# Reading a minibinder's interface with an AbiEii/AbiGii family protein

The target is a nucleotidyl transferase of the AbiEii/AbiGii toxin family, from a Nitrospirota bacterium.

Target sequence: MYKKYIFEEVVKTFNKKHIRYLLIGRQALLFYGAPLFTYDYDFWIHPEDKAMLFDYLEDVLGMEASRDRTEKRPIFAFHSDSADKIDVFIARKITNKEGETLDIDECLSRAVEIRQPDSDFHVRLPSIDDLIKLKKMGKRPKDIEDIEYLETIKKLRGKNKRGKGKR

The starting minibinder, 73 residues long: SEELKPGESPAEQKRRVAAINTHGQSMFNISTAIAVMEEIYRESGGSPLALRLVRRREAMYRDQEAKVNRLLQ

Co-folded model of the target and the binder:
């Protein structure tokens, strides 16, 4: 075993193939520094890239999909023999429980790129505002702590910008 | 580290290698998160909260590193 970090390899391949994706869920909160720990990887994927996604995860990586690629519903899980799990949401739009609708093209235009300091690795995340809206998707109000964390990070980043707001 | 250890079954070896990979990926992800939090610390003008979040991530990193080291023995 030289290197088998499937998340890193998947993200590198998504970037190389120009798959329109956003990393979402608890892993996205971790990259914003949340004091959370997760081994789950959740991606929001543009529907036009569904075939390319399955060609890679299923045919190249040999991961087992929870549903056949012809399934119309948007949620798929992929598992490897080594217990890796990747969850994907394949849809143009997501509507949360507060009735807010997010379009993936709009979210991509606001996306934040997180880079590893000592490598060429990078991953695309929703903006903090979009991630807050996503945390409300079908989930119970008990995700309040995650939202409060994201609001706190917004404040911390905004302190310098408030002092410089005009020029 | 992919080699079978004395007395280890192939199933046990597969689980050990998978665990090494899981904790290693976690270390990579945490180191990236540390870099993000260090930038937030600077942007906040040295916020004690941001610094505490960096320190918590460093502790999580060391915990994962210890797990990898134990599995490599």
């Amino acid at each position: 075993m030289y290197k088998k970090y499937i998340f890193e390899e998947v993200v590198k391949t998504f970037n190389k193939k120009h798959i329109r994706y956003l990393l979402i869920g608890r892993q996205a909160l971790l990259f914003y520094g949340a004091p959370l720990f997760t081994y789950d990887y959740d991606f929001w994927i543009h529907p036009e890239d569904k075939a390319m996604l399955f060609d890679y995860l299923e045919d190249v990586l040999g991961m087992e999909a929870s549903r056949d690629r012809t399934e119309k519903r948007p949620i798929f899980a992929f598992h490897s023999d080594s217990a890796d799990k990747i969850d994907v949401f394949i849809a143009r739009k997501i509507t949360n429980k507060e009735g807010e609708t997010l379009d993936i093209d709009e979210c991509l235009s606001r996306a934040v790129e997180i880079r590893q300091p000592d490598s060429d690795f990078h991953v695309r995340l929703p903006s903090i505002d979009d991630l807050i809206k996503l945390k409300k998707m079908g989930k119970r109000p008990k995700d309040i702590e995650d939202i409060e964390y994201l609001e706190t990070i917004k404040k911390l980043r905004g302190k310098n910008k408030r002092g410089k707001g005009k020029r | 580290s992919e080699e079978l250890k004395p007395g280890e079954s192939p199933a046990e070896q597969k689980r050990r290698v998978a665990a090494i990979n899981t904790h290693g990926q976690s270390m990579f992800n945490i180191s990236t998160a540390i870099a993000v939090m260090e930038e937030i610390y600077r942007e906040s003008g040295g916020s004690p909260l941001a610094l505490r979040l960096v320190r918590r991530r460093e502790a999580m990193y060391r915990d994962q590193e210890a797990k990898v080291n134990r599995l490599l023995q």

The site combines helices, loops and short stretches of strand. The binder's first helix runs past the target's Tyr5, Phe7, Phe31 and Gln116, while its second lies against the target's Gly33–Phe37 loop and the helix bearing Tyr149 and Leu156.

Every structure and binding outcome here comes from prediction rather than measurement. Each candidate is made from, and compared with, the working design, meaning the best one so far. All changes are to binder residues.

## The loops and the two helix faces

True or false: Ser47→Ala strengthens binding to the target. False; predicted binding is essentially unchanged. Either side chain at this loop position only grazes the target's Leu156, so the hydroxyl seems to contribute little. Serine stays.

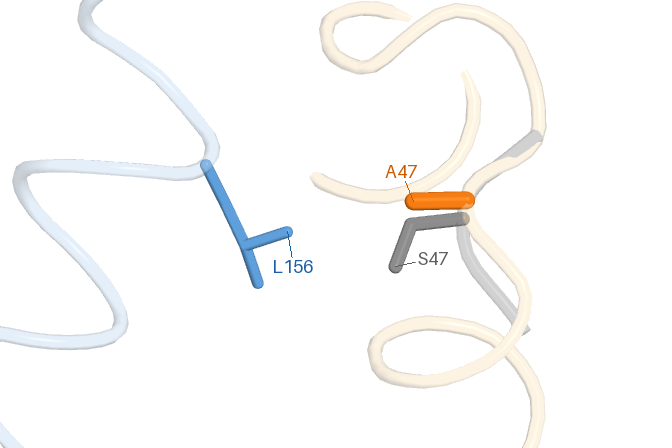
Ser47→Ala beside the target's Leu156, with the old side chain gray, the new one orange and the target's residues blue. Dashes in these pictures mark polar contacts in a single prediction; the text follows the consensus of the predictions, so the two can differ.

With Glu2→Arg and Asn21→Asp, does the binder become less sticky toward the target? No, it is predicted to be about equally sticky. In the opening loop, position 2 trades packing against the target's Met1 for a brush with Tyr2. On the first helix, position 21 still only skims the target's Lys4 and Tyr5. Neither new charge finds a firm partner, and neither is kept.

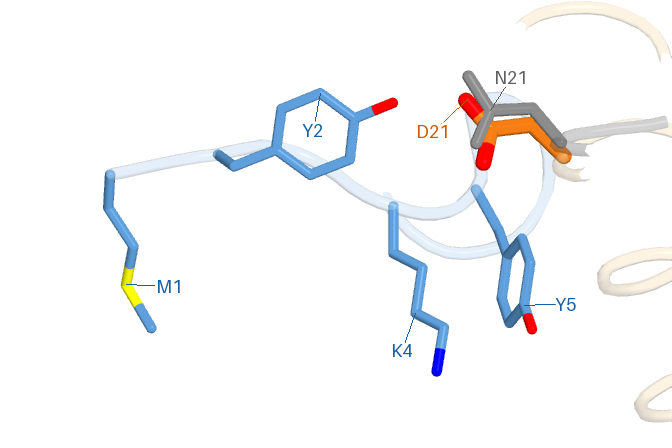
Asn21→Asp near the target's Met1, Tyr2, Lys4 and Tyr5.

Is Leu53→Arg positive, negative or null for affinity? Negative, the prediction says. Leucine on the second helix rests against the target's Pro35 and Tyr149. Arginine keeps only Tyr149, and the binder's Arg57 loses its packing against the target's Leu30. A charged side chain probably suits these two rings less well than a hydrophobic one.

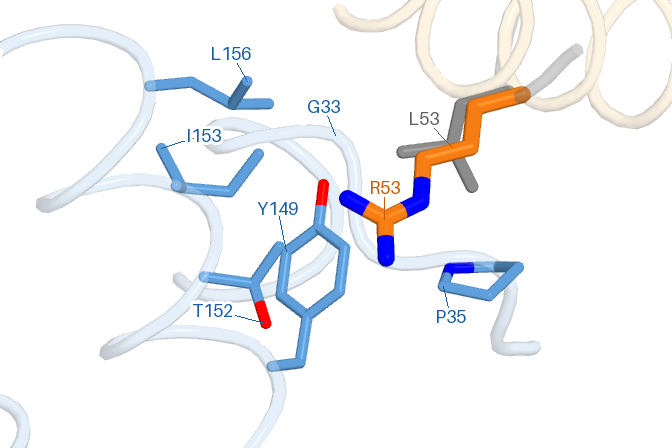
Leu53→Arg among the target's Pro35, Tyr149, Thr152 and Ile153.

Is it true that a candidate with Ala33→Glu and Ser47→Gly binds more poorly? Yes, it is predicted to bind far more poorly, and it cannot be placed reliably on the target. Ala33, on the first helix, normally sits against the target's Leu30, where a larger, charged group may not fit. Glycine could also loosen the binder's loop, so the blame remains unassigned.

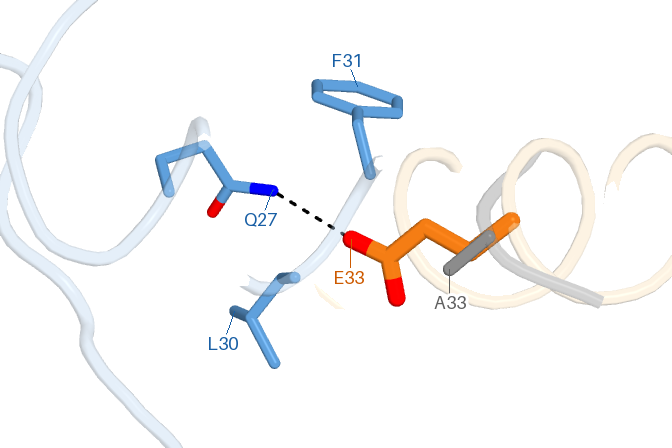
Ala33→Glu with the target's Gln27, Leu30 and Phe31.

## Along the first helix and its flanks

Tighter or looser binding after Gly24→Phe and Ile30→Leu? Looser, as modelled. Phenylalanine settles against the target's Tyr5, which glycine hardly reaches, while position 30 shifts its faint contact from the target's Phe37 to Leu30. The binder's Arg57 again stops packing against that leucine. An added aromatic contact does not guarantee a gain, though either change could be responsible.

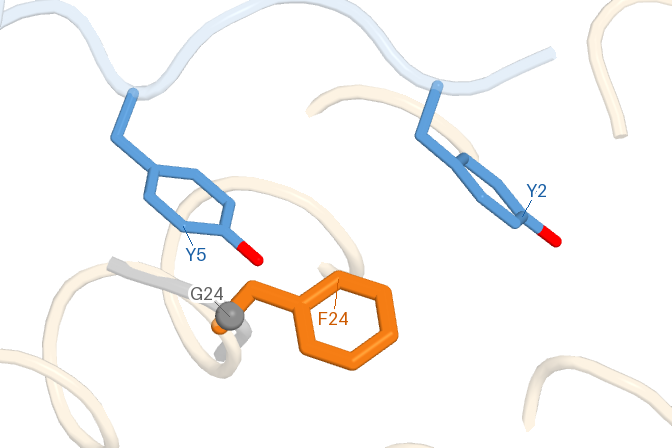
Gly24→Phe beside the target's Tyr2 and Tyr5.

Any binding benefit from Ala18→Gln with Gln25→Asn? None; the pair is a predicted liability. Position 18 moves from the target's Ser82 to Ala83. Gln25 lies against the target's Tyr5 and Phe7 and hydrogen-bonds to the backbone of Phe7 and Glu8, whereas asparagine retains only Tyr5. Being one carbon shorter, it plausibly cannot reach that backbone. New packing between the binder's Val36 and the target's Phe31 does not compensate.

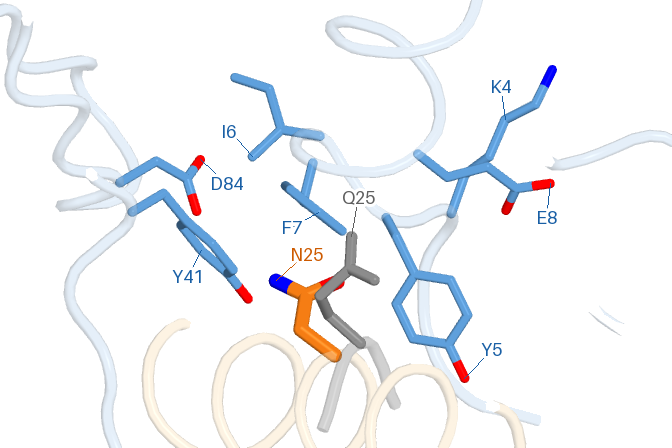
Gln25→Asn with target residues including Tyr5, Phe7 and Glu8.

True or false: Glu2→Pro with Thr32→Asn strengthens binding. False; predicted binding gets far weaker, with no dependable arrangement of the complex. In the working design, Glu2 touches the target's Met1, while Thr32 nestles against the target's Phe31 and hydrogen-bonds to Gln116. Position 32 has more to lose, but this candidate alone cannot separate the two changes.

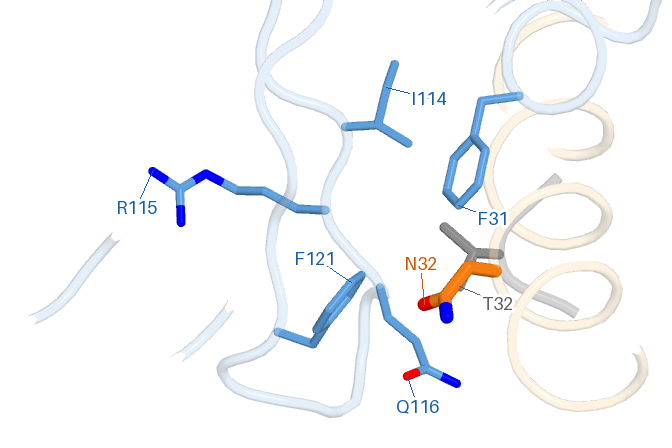
Thr32→Asn among the target's Phe31, Ile114, Gln116 and Phe121.

Does Ala35→Val make the binder less sticky? No, it is computed to be about as sticky as before. Both side chains meet the target's Pro117, and the binder's Thr32 loses a hydrogen bond to the target's Gln116. The extra bulk appears tolerable but unproductive, and alanine stays.

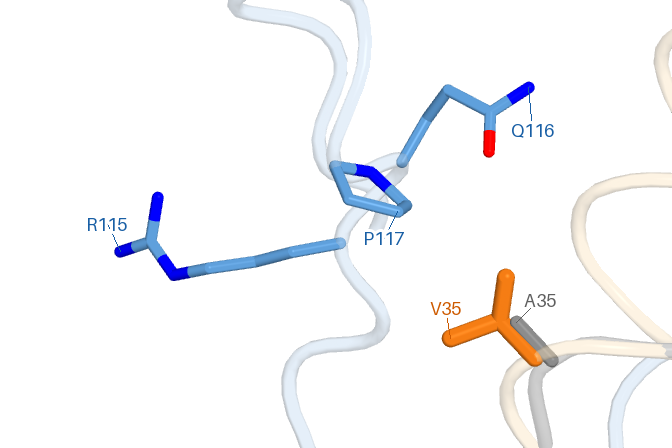
Ala35→Val beside the target's Arg115, Gln116 and Pro117.

How would you rate Gly24→Phe with Ser31→Thr for affinity: positive, negative or null? Negative, by prediction. Phenylalanine again lies against the target's Tyr5, and the binder's His23 gains a hydrogen bond to the target's Tyr39. However, threonine loses serine's hydrogen bond to the target's Gln116, and the binder's Arg57 comes away from the target's Leu30. Two weaker candidates now share Phe24, which casts suspicion on it without isolating it.

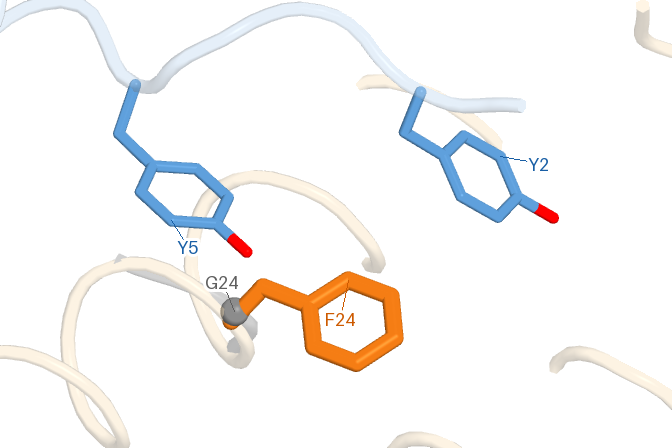
Gly24→Phe with the target's Tyr2 and Tyr5.

A colleague thinks the Glu2→Lys candidate binds more poorly than the working design; do the predictions agree? No, binding is comparable. Like arginine earlier, lysine leaves the target's Met1 and only brushes Tyr2. Charge at this loop position seems to matter little, and Glu2 remains.

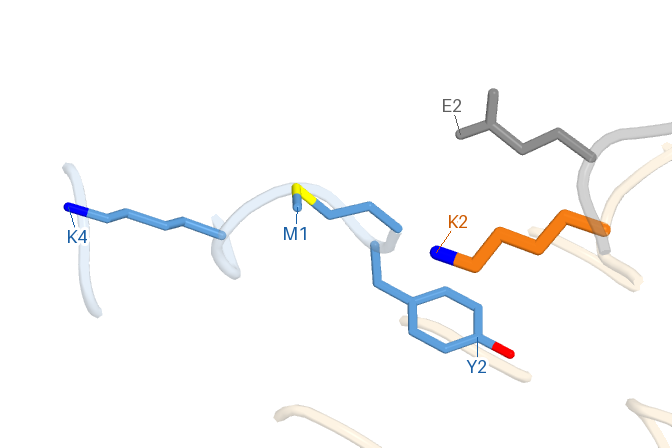
Glu2→Lys near the target's Met1, Tyr2 and Lys4.

Tighter or looser after Ile20→Trp and Asn21→Glu? Much looser, in the prediction, which finds no trustworthy placement for the binder. Ile20 has no consistent target partner, and Asn21 only skims the target's Lys4 and Tyr5, so the existing contacts do not explain a loss this large.

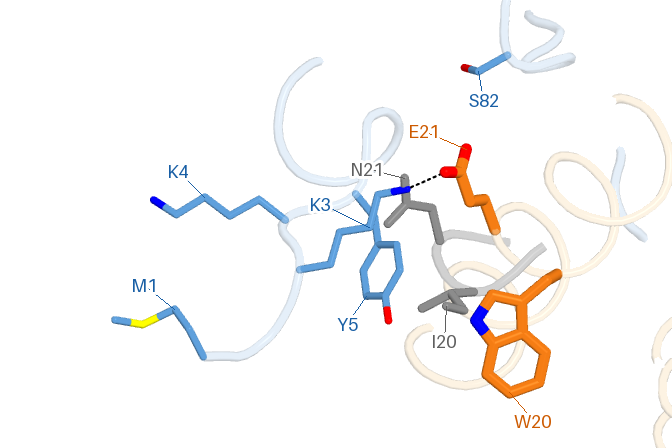
Ile20→Trp and Asn21→Glu with target residues including Lys4, Tyr5 and Ser82.

Any benefit from combining Thr32→Asn and Ala35→Val? None; predicted binding is far worse. Asparagine still meets the target's Phe31 and Gln116 and adds Ile114, but the hydrogen bond from its own backbone to Gln116 is gone. Val35 hardly reaches the target's Arg115 and Pro117. The binder's Phe28 and Val36 gain packing, yet Gln25 loses its hold on the target's Phe7, and Ala18 leaves the target's Ser82.

Because Ala35→Val alone is neutral, Asn32 is the likely cause. A more polar side chain in this largely hydrophobic spot may alter how the whole helix sits.

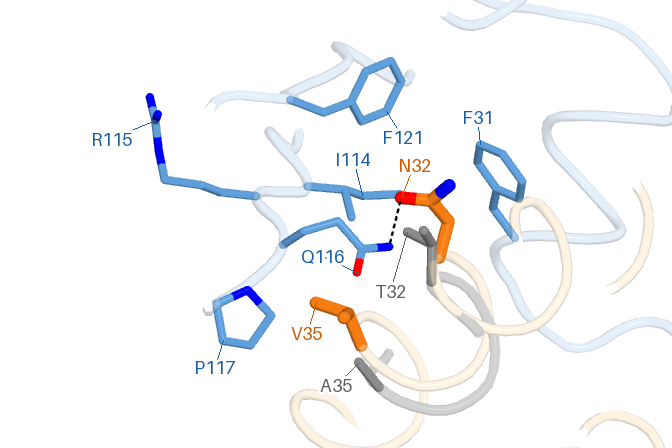
Thr32→Asn and Ala35→Val among the target's Phe31, Ile114, Gln116 and Pro117.

## Across both helices

True or false: Arg56→Gln strengthens binding. False; computed binding hardly moves. On the second helix, arginine leans on the target's Pro35, which glutamine only grazes. The binder's Arg57 also loses its packing with the target's Leu30, so that loss alone probably does not explain the earlier setbacks. The working design is still the starting sequence.

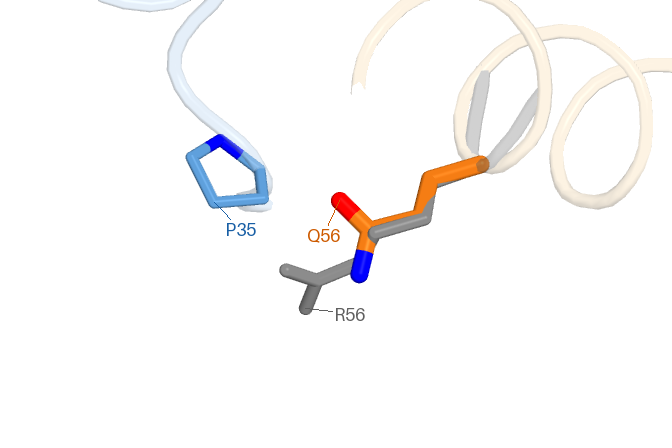
Arg56→Gln beside the target's Pro35.

With Gly24→Arg and Leu53→Phe, does the binder become less sticky? No, it is predicted to become stickier, and both changes enter the working design. Arg24 lies against the target's Tyr5. Phe53 keeps the target's Pro35 and Tyr149 and extends to Thr152, consistent with a broader hydrophobic side chain covering more of this patch.

Elsewhere, the binder's His23 hydrogen-bonds to the target's Tyr39, and its Ile30 gains packing with the target's Phe37 as Met60 loses it. The binder's Arg57 exchanges a backbone partner, the target's Gly33, for Leu36. Neither change is tested alone, so the credit belongs to the pair.

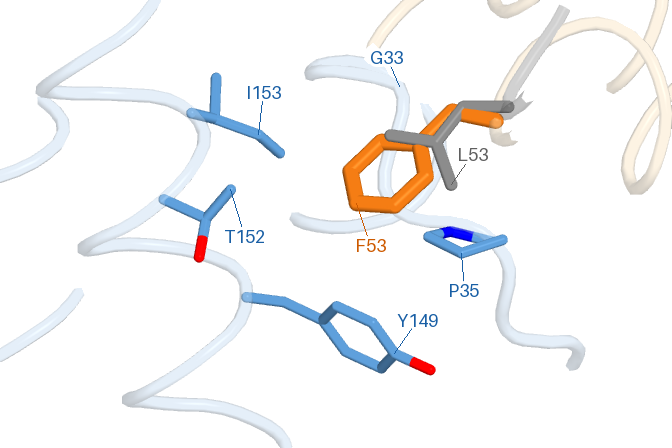
Leu53→Phe among the target's Pro35, Tyr149 and Thr152.

Positive, negative or null for affinity: Asn21→Asp with Phe28→Trp? Negative is the expectation, so neither is kept. Asp21 makes only glancing contacts with the target's Tyr2 and Tyr5. Tryptophan has the same target partners as phenylalanine, namely Glu8, Gln116 and Phe121, so the contacts offer no clear explanation. Since Asp21 is tolerated in an earlier candidate, the larger ring is the likelier problem, though the surrounding sequence differs.

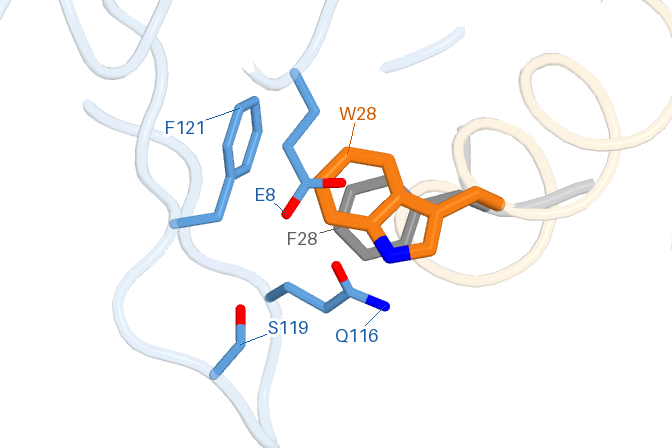
Phe28→Trp with the target's Glu8, Gln116, Ser119 and Phe121.

Is it true that Val36→Thr with Met60→Tyr gives poorer binding? No, predicted binding is stronger, and both are carried forward. On the first helix, threonine keeps valine's contact with the target's Tyr32 but gives up Ile114. On the second, methionine now touches the target's Pro35 and Leu36, while tyrosine touches Leu36 and Phe37. The binder's Arg57 loses its hydrogen bond to the target's Leu36 backbone. Ring-to-ring packing at position 60 is a plausible source of the gain, but threonine may contribute too.

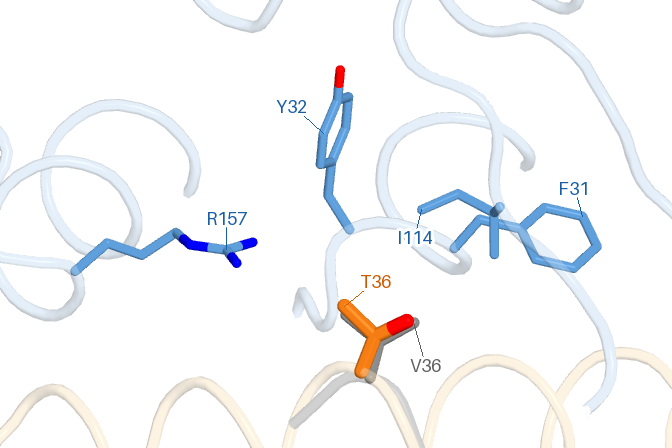
Val36→Thr among the target's Phe31, Tyr32, Ile114 and Arg157.

Tighter or looser binding after Arg57→Leu? Far tighter, as predicted, and leucine joins the working design. Arginine hydrogen-bonds to the backbone of the target's Leu30, Gly33 and Ala34. Leucine gives up these bonds and fits against the target's Gly33 and Pro35. The binder's Tyr60 now also reaches that proline, and its Gln25 adds packing with the target's Glu8.

This single change earns the credit. Burying arginine means stripping water from a charged group, a cost its hydrogen bonds may not repay. Leucine can cover the loop without that penalty.

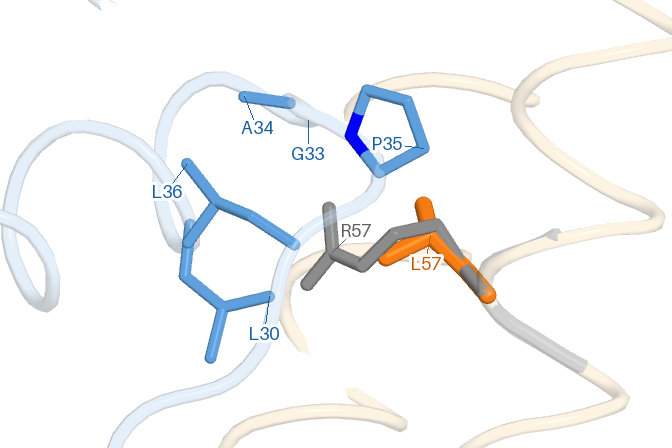
Arg57→Leu beside the target's Leu30, Gly33, Ala34, Pro35 and Leu36.

Any binding benefit from Thr32→Leu and Ile40→Thr? No predicted benefit and no harm, so the working design stands. Leucine trades threonine's hydrogen bond for packing across the target's Phe31, Ile114, Gln116 and Phe121. Position 40, late in the first helix, keeps the target's Leu156 and Arg157. The binder's Ser44 gains a contact, while its Gln25, Ser31 and Ala35 give some up. Position 32 apparently can do without its hydrogen bond when hydrophobic packing takes over.

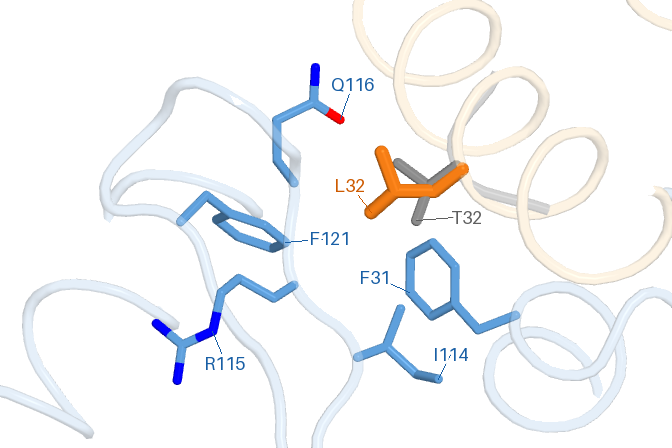
Thr32→Leu among the target's Phe31, Ile114, Gln116 and Phe121.

True or false: Asn21→His with Phe53→Trp strengthens binding. False; modelled binding is about the same, and neither is adopted. Histidine rests on the target's Lys4, as asparagine now does. Tryptophan adds the target's Ala34 and Ile153 to phenylalanine's partners, but the binder's His23 loses its hydrogen bond, and its Ala35 and Leu49 lose packing. The gains and losses may cancel.

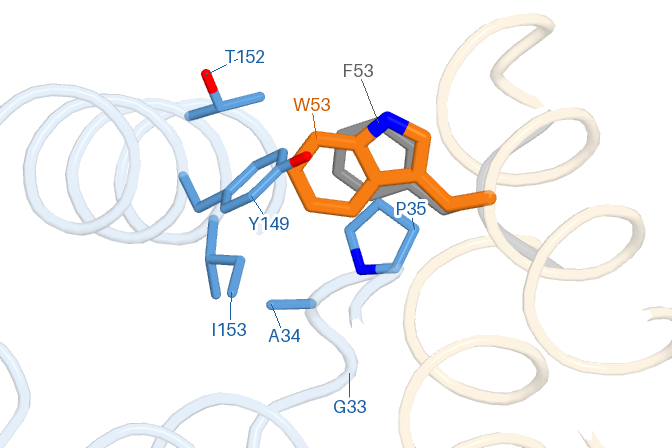
Phe53→Trp with the target's Ala34, Pro35, Tyr149, Thr152 and Ile153.

## The whole interface

The best design carries Gly24→Arg, Val36→Thr, Leu53→Phe, Arg57→Leu and Met60→Tyr. It is predicted to bind far better than the start, with a confidently modelled interface.

Final sequence: SEELKPGESPAEQKRRVAAINTHRQSMFNISTAIATMEEIYRESGGSPLALRFVRRLEAYYRDQEAKVNRLLQ

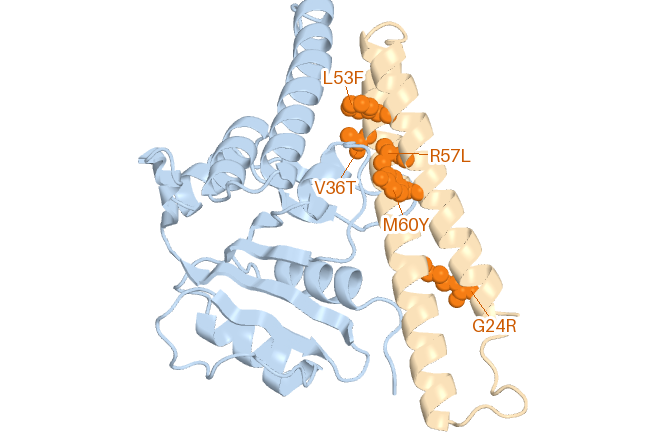
The final complex, with the target pale blue, the binder pale orange and the side chains that differ from the start shown as orange spheres.

On the binder's second helix, the predictions favor hydrophobic and aromatic side chains around the target's Gly33–Phe37 loop. Leu57 has the clearest support. Phe53 and Tyr60 each arrive with a first-helix partner: respectively Arg24, against the target's Tyr5, and Thr36, which in the final model hydrogen-bonds to the backbone of the target's Phe31.

On the first helix, they favor keeping glutamine's reach at 25, phenylalanine at 28, threonine or leucine at 32, and a small side chain at 33, though this evidence comes from paired changes. The binder's Asn29 and Ser31 supply further hydrogen bonds, while its loop positions 2 and 47 show little to gain.

The predictions argue most directly against arginine at 53 or 57 and asparagine at 32. Less certainly, they disfavor Phe24, Asn25, Trp28, Glu33 and the combination of Trp20 with Glu21. Overall, they favor preserving the first helix's polar contacts while giving the target's Pro35 and its neighbors a close-fitting, largely nonpolar cover.